The starting design was a 92-residue minibinder modelled against an alcohol dehydrogenase catalytic domain-containing protein from the Acinetobacter calcoaceticus/baumannii complex.

Target sequence: MKCITFKGAGGPEVITVSERPMPELTDDGILIEVVAAGINGQDVMQRKGLYAPPPGVTDIPGLEVSGIVKQVGKQVTKFKAGDEVCALVPGGGYAEYVVAHQDNVLFIP

Starting binder: GYYVFFRLRDLKTGEISILDPGYFDEDDERYNDLDNGRIPAASFILRISSKDSDEQLLRRVARAQFGFEVAQRFFRARGYDLLSVFAIPSNQ

Computed backbone of the complex, before any changes:
């Protein structure tokens, strides 16, 4: 999938289009097709080398998304494919797809 | 279309509020100068799609990041810390 990464730290010149595998869908996760990524102060700090993602978290920036549910994990009952949602994630929002924990997902009215 | 939301923290009180320029509110002074063509709300609609060229995506991301930094300075001068800008699709 297409995504954004930062190669090094600095100004706009470090912004890079990258290819990454589809995110792994966990049993309690929701695979979201991203329609819009939110922009947070942390994203700017990550580009500047002033914020590192937590251990085990992708280096793809982005903490908030709106989008469409594509697939749900085996334990997920509240959401289904085609639902319009927004979500919080520890990273990975600057991409075509992201997996969010079901407890961090909300319906868009 | 899209609704675009600004999440703000009042630097004096710590209170968090939402500014929604999608419903252009002439009485909300926190937004009035931002929309005077300096940073349009559409600059913050950040979609990563394989339908776009790499050059289009790079410009879009740079514009969103740079626009956020300018908006951050704008709101800070007015007593607010800009925490995030978030877009949701509109069915209209």

The binder met the target mainly through a loop, a helix and a strand. Its loop residues L46 and I48 lay around target Y94, its first helix ran from target V17 to V44 and K48, and its fifth strand made backbone hydrogen bonds to target I39, G41 and S66.

All structures and binding outcomes here came from computer prediction, with nothing measured at the bench. Each mutant was built on the best design so far, called the reference, and compared with it. Changes are always in the binder.

## Mutant 1: L46M, I48E, V61T

All three original side chains touched target Y94, with L46 also against target I39, and I48 and V61 against target I4. The calculation strongly disfavored this mutant. M46 lost target I39 and E48 left its site, while T61 kept valine's contacts. A carboxylate probably suited this greasy patch poorly, though no change was tested alone.

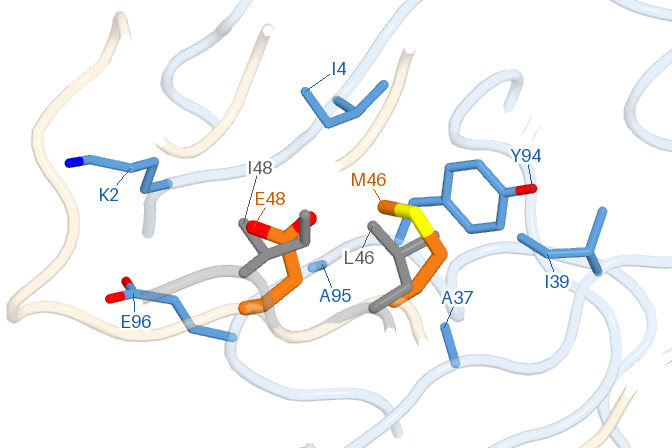
L46M and I48E near target I4, I39 and Y94, with old side chains in gray, new ones in orange and target residues in blue. Here and below, any dashes link polar atoms that lie close in one sampled model; the discussion ignores those that don't recur across predictions.

## Mutant 2: F68Y, A87H, I88G

F68 had covered target I39, N40, G41 and V44, A87 had a backbone hydrogen bond to target S66, and I88 touched target S66 and I108. Binding was predicted to be greatly impaired. Y68 hydrogen-bonded to the target G41 backbone but lost V44, H87 dropped the S66 bond, and G88 made no steady contact. Loosening the strand probably cost more than the new bond returned.

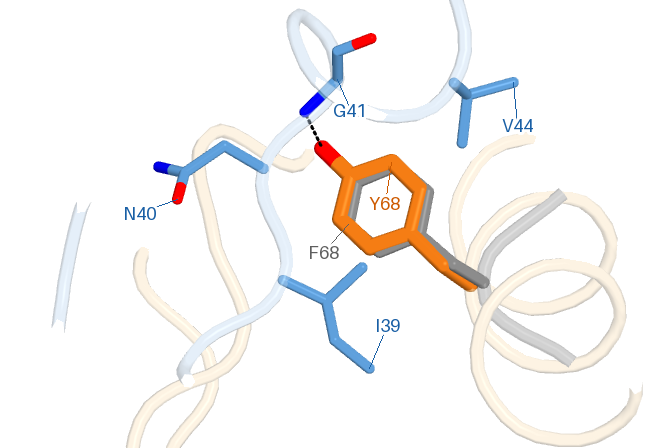
F68Y beside target I39, N40, G41 and V44.

## Mutant 3: F44A, L46G, R47K, F86K

F44 and L46 had rested on target I39, binder R47 paired with target E33, and F86 lay across target E64, V65, S66 and C86. By the model, this mutant was far less likely to bind, and it could not be placed reliably. Removing three large hydrophobic side chains at once was a plausible cause.

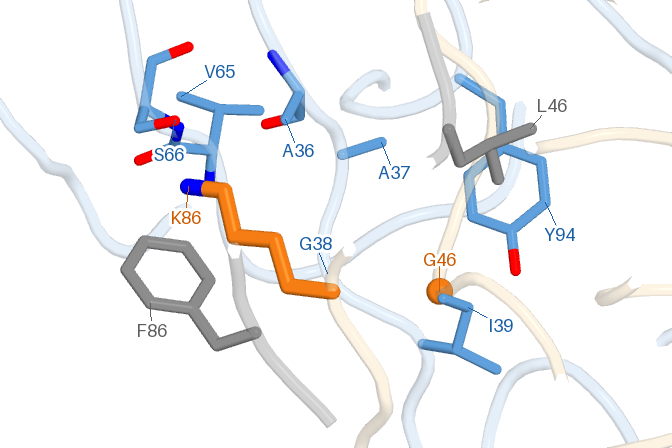
L46G and F86K, overlaid on the reference pose, near target A37, I39, V65 and Y94.

## Mutant 4: Y2F, I39V, V85I

Y2 had touched target V35, binder I39 had no steady target contact, and V85 paired its backbone with target I39. Predicted binding was essentially unchanged, so the reference stayed. Both contacts survived, as expected when neither depended on the hydroxyl removed or the carbon added.

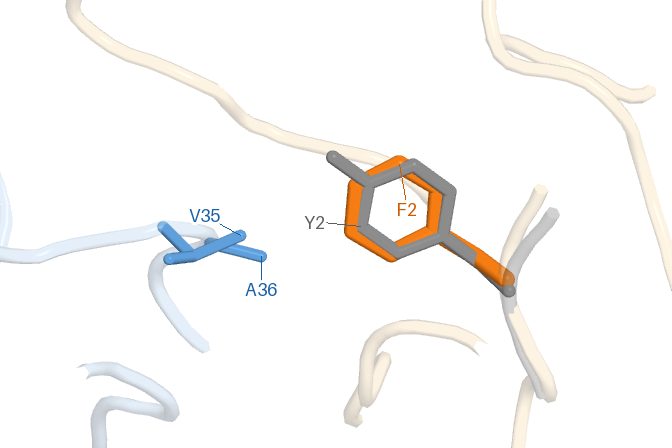
Y2F next to target V35 and A36.

## Mutant 5: L57F, E69G, L83R

L57 had touched target V17, E69 lay on target V44 and formed salt bridges with target R47 and K48, and L83 shared a backbone bond with target G41. The calculation disfavored the combination. F57 spread onto target K2, C3 and I4, and R83 kept the backbone bond, but G69 lost its contacts. The missing salt bridges, or a flexible glycine in the helix, may have outweighed the extra packing.

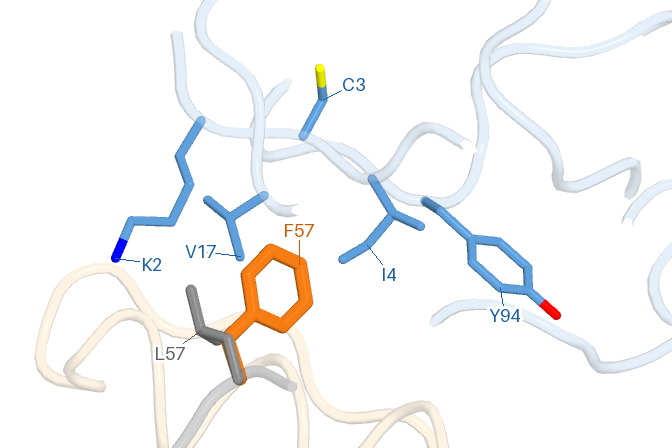
L57F among target K2, C3, I4 and V17.

## Mutant 6: Y2M, S84G, N91K

Y2 had sat on target V35, S84 touched target N40, and N91 only grazed target E84. This mutant was about as likely to bind as the reference, by the model, and did not replace it. M2 held target V35, G84 nearly lost contact, and K91 hydrogen-bonded to the backbone of target P109. Either these positions mattered little or their effects cancelled.

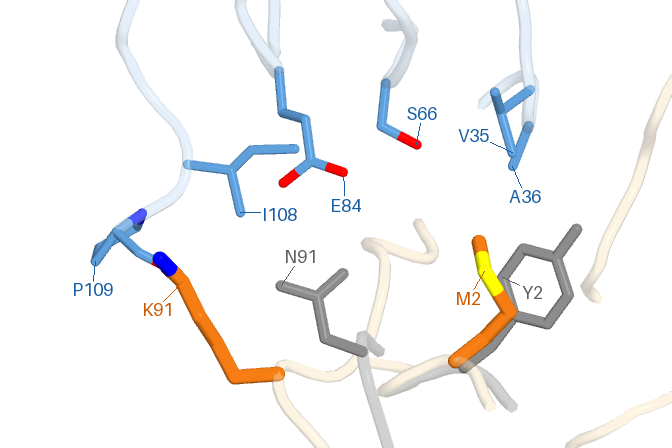
Y2M and N91K with target V35, E84, I108 and P109.

## Mutant 7: S50K, L57I, Q65L

S50 had bonded to target E96 through both backbone and side chain, L57 touched target V17, and Q65 lay on target V44 while hydrogen-bonding to target R47. The calculation was indifferent, and the reference stood. K50 kept the backbone bond, I57 stayed on target V17, and L65 turned to target F6 and Y94. Nonpolar packing may have made up for the lost hydrogen bonds.

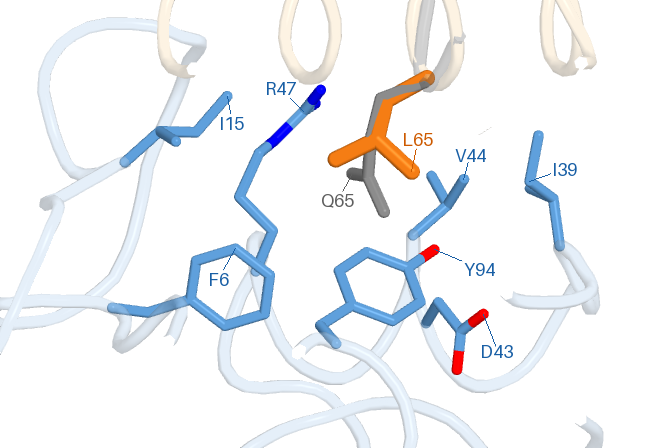
Q65L with target F6, V44, R47 and Y94.

## Mutant 8: L46F, S49A, F68V

L46 had nestled against target A37, I39 and Y94, S49 brushed target K2 and E96, and F68 spanned target I39 through G41 and V44. The changes were predicted to impair binding severely, and no dependable pose emerged. Valine could hardly cover the same area as a ring, and phenylalanine may have been awkward at 46.

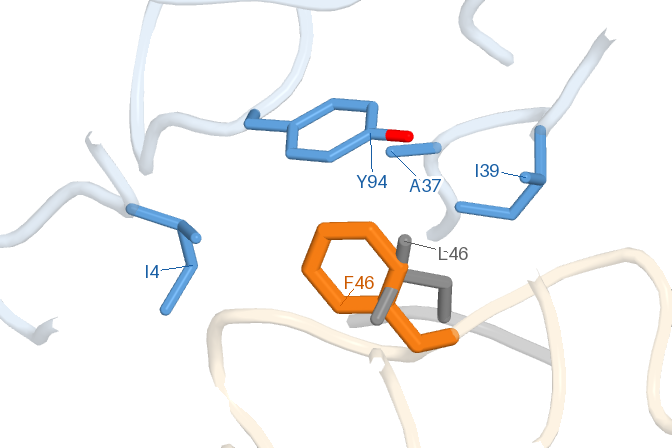
L46F near target A37, I39 and Y94.

## Mutant 9: I48M, D54N, F68H, E69K

I48 had sat among target K2, I4, Y94 and A95, and F68 on the target I39 loop. D54 had a salt bridge to target K2, and E69 to target R47 and K48. The mutant was heavily disfavored by the calculation, which left its placement uncertain. Both acids were gone and a lysine would face two positive residues, so poor charge matching likely contributed.

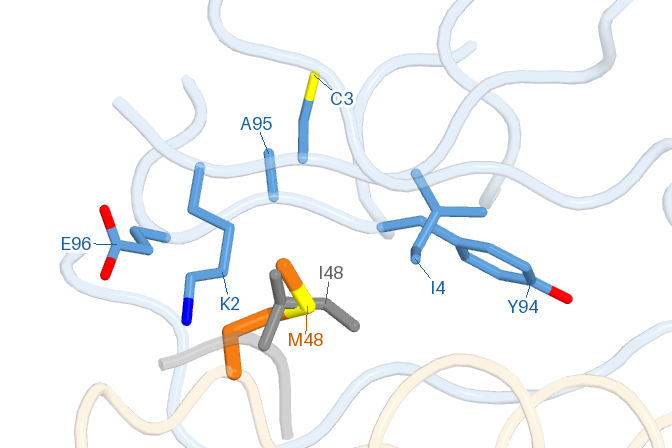
I48M with target K2, I4, Y94 and A95.

## Mutant 10: F68K, E69M, F86M

F68 and E69 had shared target V44, with E69 also paired to target R47 and K48, while F86 covered target E64 through S66 and C86. By the model, binding became much less likely. K68 reached only target I39 and N40, and M69 kept V44 without the salt bridges. M86 touched target G38, E64 and V65. The helix had probably lost both a hydrophobic anchor and its electrostatic support.

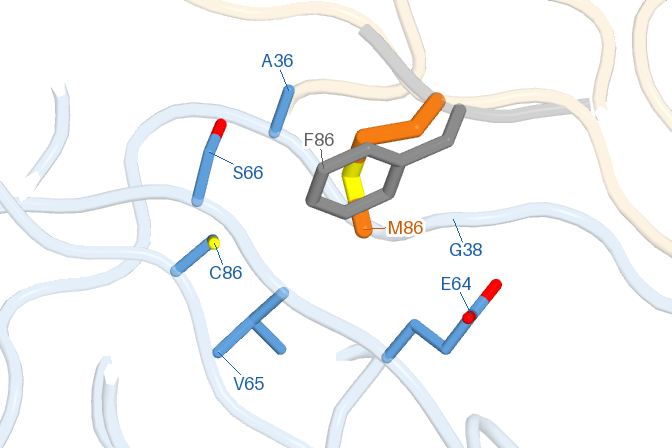
F86M near target G38, E64, V65 and C86.

## Mutant 11: Y2F, Q65M, N91S

Y2 had contacted target V35, Q65 met target V44 and R47, and N91 skimmed target E84. The predicted effect on binding was neutral, leaving the reference in place. F2 kept its contact, S91 had none, and M65 lay along target F6, D43, V44 and R47. As in mutant 7, the glutamine's hydrogen bond appeared replaceable.

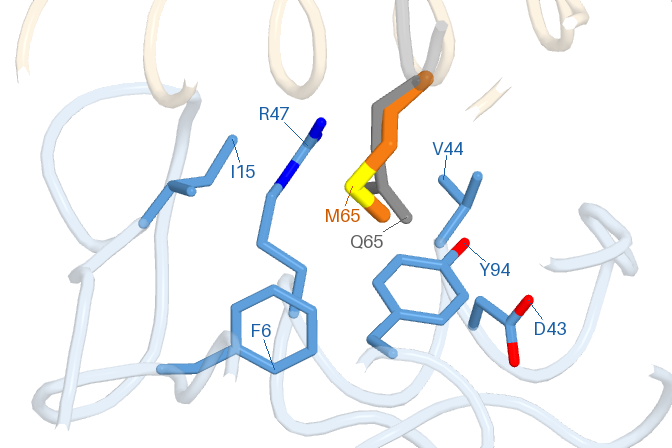
Q65M among target F6, D43, V44 and R47.

## Mutant 12: L46F, R47N, S50Y, D52E

In this loop, L46 had packed on target A37, I39 and Y94, and binder R47 paired with target E33. S50 bonded to target E96, and the D52 backbone to target K2. The calculation came out strongly against the mutant. F46 kept leucine's contacts and N47 bonded to the target V35 backbone, but the links to target E33, E96 and K2 were gone. Losing these polar attachments may have unseated part of the loop.

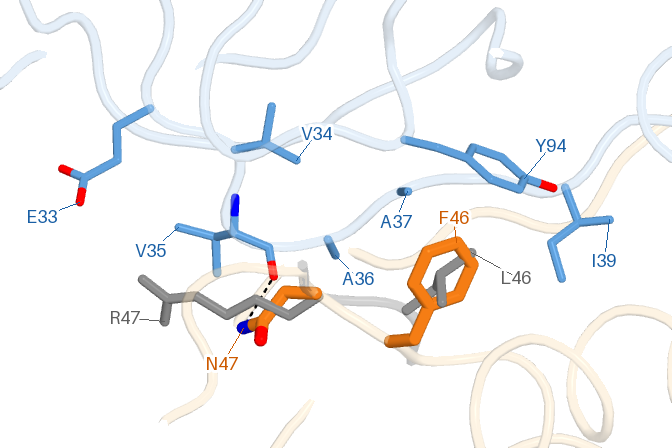
L46F and R47N near target E33, V35, A37 and Y94.

## Mutant 13: L46D, S50E, V61Y, Q65H

L46 and V61 had flanked target Y94, S50 bonded to target E96, and Q65 to target R47. This set was predicted to impair binding sharply and gave no trustworthy pose. Possible causes included a charge in the hydrophobic patch, an acid facing target E96, and a bulky ring where valine had fitted.

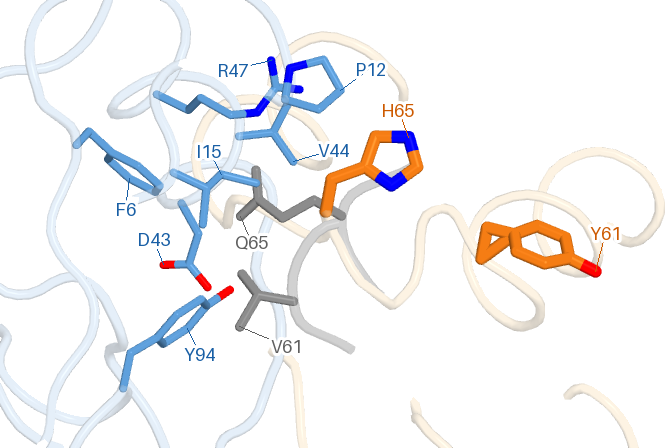
Q65H and V61Y, overlaid on the reference pose, near target F6, I15, R47 and Y94.

## Mutant 14: G37N, Q65L, F86L

G37 had no steady target contact, Q65 met target V44 and R47, and F86 lay over target E64 through S66 and C86. The calculation favored this mutant, and all three changes were carried into the new reference.

L65 packed on target F6, L86 on target G38 and V65, and N37 made no steady contact. Q65L had already appeared in a neutral mutant, which hinted at a role for the other changes. Leucine at 86 might have let the strand settle better while remaining hydrophobic, but this was not isolated.

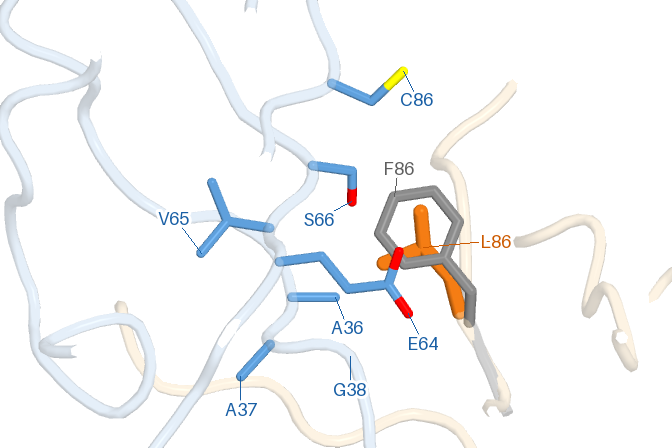
F86L beside target G38, E64, V65 and C86.

## Mutant 15: P21V, L34F, L57V, V85I

P21 and L34 had no steady target contacts, L57 now touched target K2 and I4, and V85 paired its backbone with target I39. The mutant was predicted to improve binding and became the reference, with all four changes.

V57 sat on target V17, binder I48 regained target K2 and I4, and I85 kept the backbone pairing. A smaller residue at 57 may have left room for I48. V21 and F34 made no steady target contact, so any effect of theirs was presumably through the binder's fold.

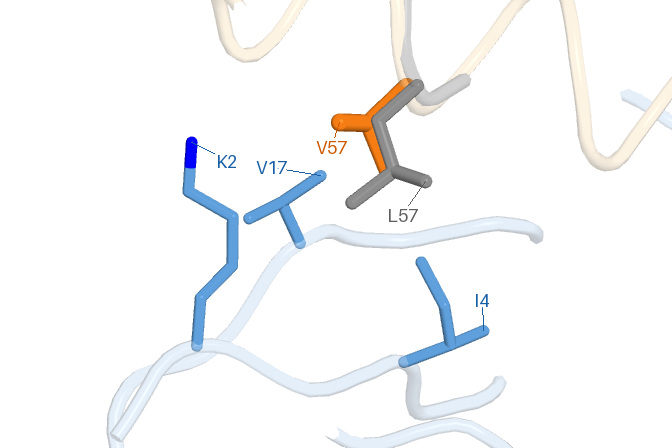
L57V with target K2, I4 and V17.

## Mutant 16: I48T, V61A, L65I, Q72N

I48 and V61 had both packed on target I4 and Y94, V61 also on target I15, and L65 on target F6. Q72 had no steady contact. This mutant was less likely to bind, by the model. Neither T48 nor A61 reached target Y94, although I65 added target I15. The smaller side chains probably left the hydrophobic patch underfilled.

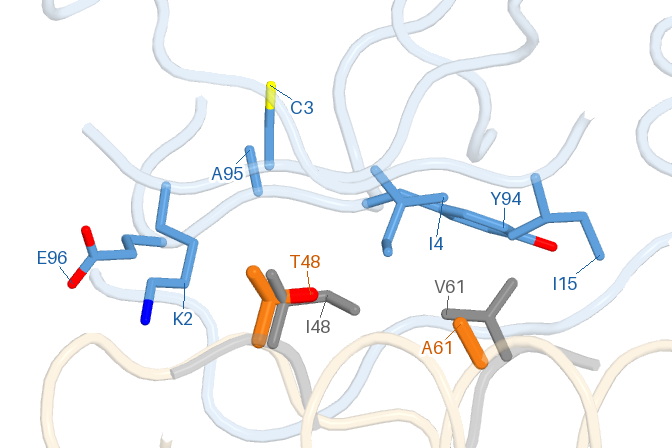
I48T and V61A near target K2, I4, I15 and Y94.

## Mutant 17: R7Q, F44V, L58K, L86Q

R7 had formed a salt bridge with target E64, F44 touched target I39, L58 lay along target I15 through V17, and L86 rested on target V65. The changes were predicted to impair binding. Q7 lost the salt bridge, V44 and Q86 of the binder only brushed the target, and K58 lost target T16. Several modest losses probably added up.

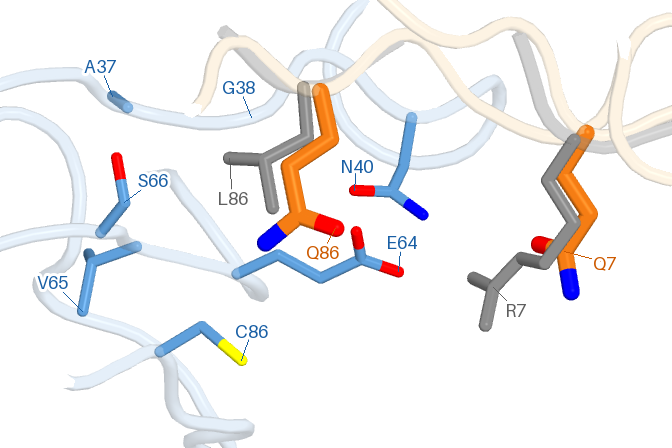
L86Q and R7Q near target G38, N40, E64 and V65.

## What the target wants

The best design was mutant 15, which the calculation favored over the start by a wide margin, with a confidently predicted interface. It carried P21V, L34F, G37N, L57V, Q65L, V85I and F86L.

Final binder: GYYVFFRLRDLKTGEISILDVGYFDEDDERYNDFDNNRIPAASFILRISSKDSDEQVLRRVARALFGFEVAQRFFRARGYDLLSILAIPSNQ

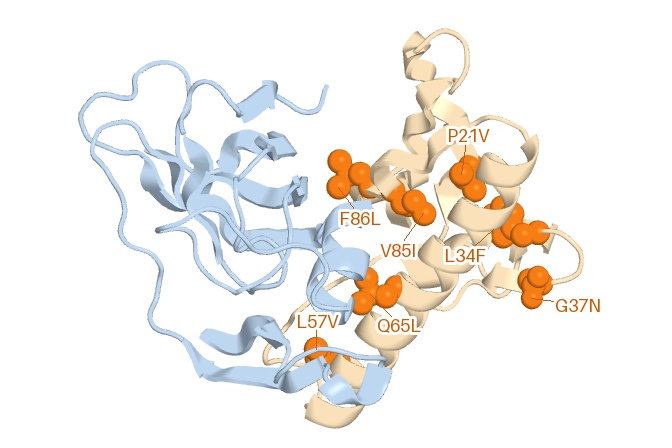
The final complex, with the target pale blue, the binder pale orange and side chains that differ from the start as orange spheres.

Because changes always came in groups, preferences at single positions remained inferences. The predictions favored medium-sized aliphatic side chains around target I4, I39 and Y94, namely binder L46, I48 and V61, together with F68 over target I39 through G41. Every mutant altering one of these four fared worse. Valine at 57 and leucine at 65 and 86 belonged to the favored combinations, even though L86 touched less of the target than phenylalanine had.

Around that core, the predictions favored keeping complementary charges: binder D54 against target K2, E69 against target R47 and K48, and R7 against target E64. They also favored preserving the backbone bonds from binder positions 46, 50, 52, 85 and 87. Positions 2 and 91 appeared tolerant. The things to avoid, by these calculations, were charges in the hydrophobic patches, anchors trimmed to glycine or alanine, and extra bulk bought at the expense of existing salt bridges or backbone bonds.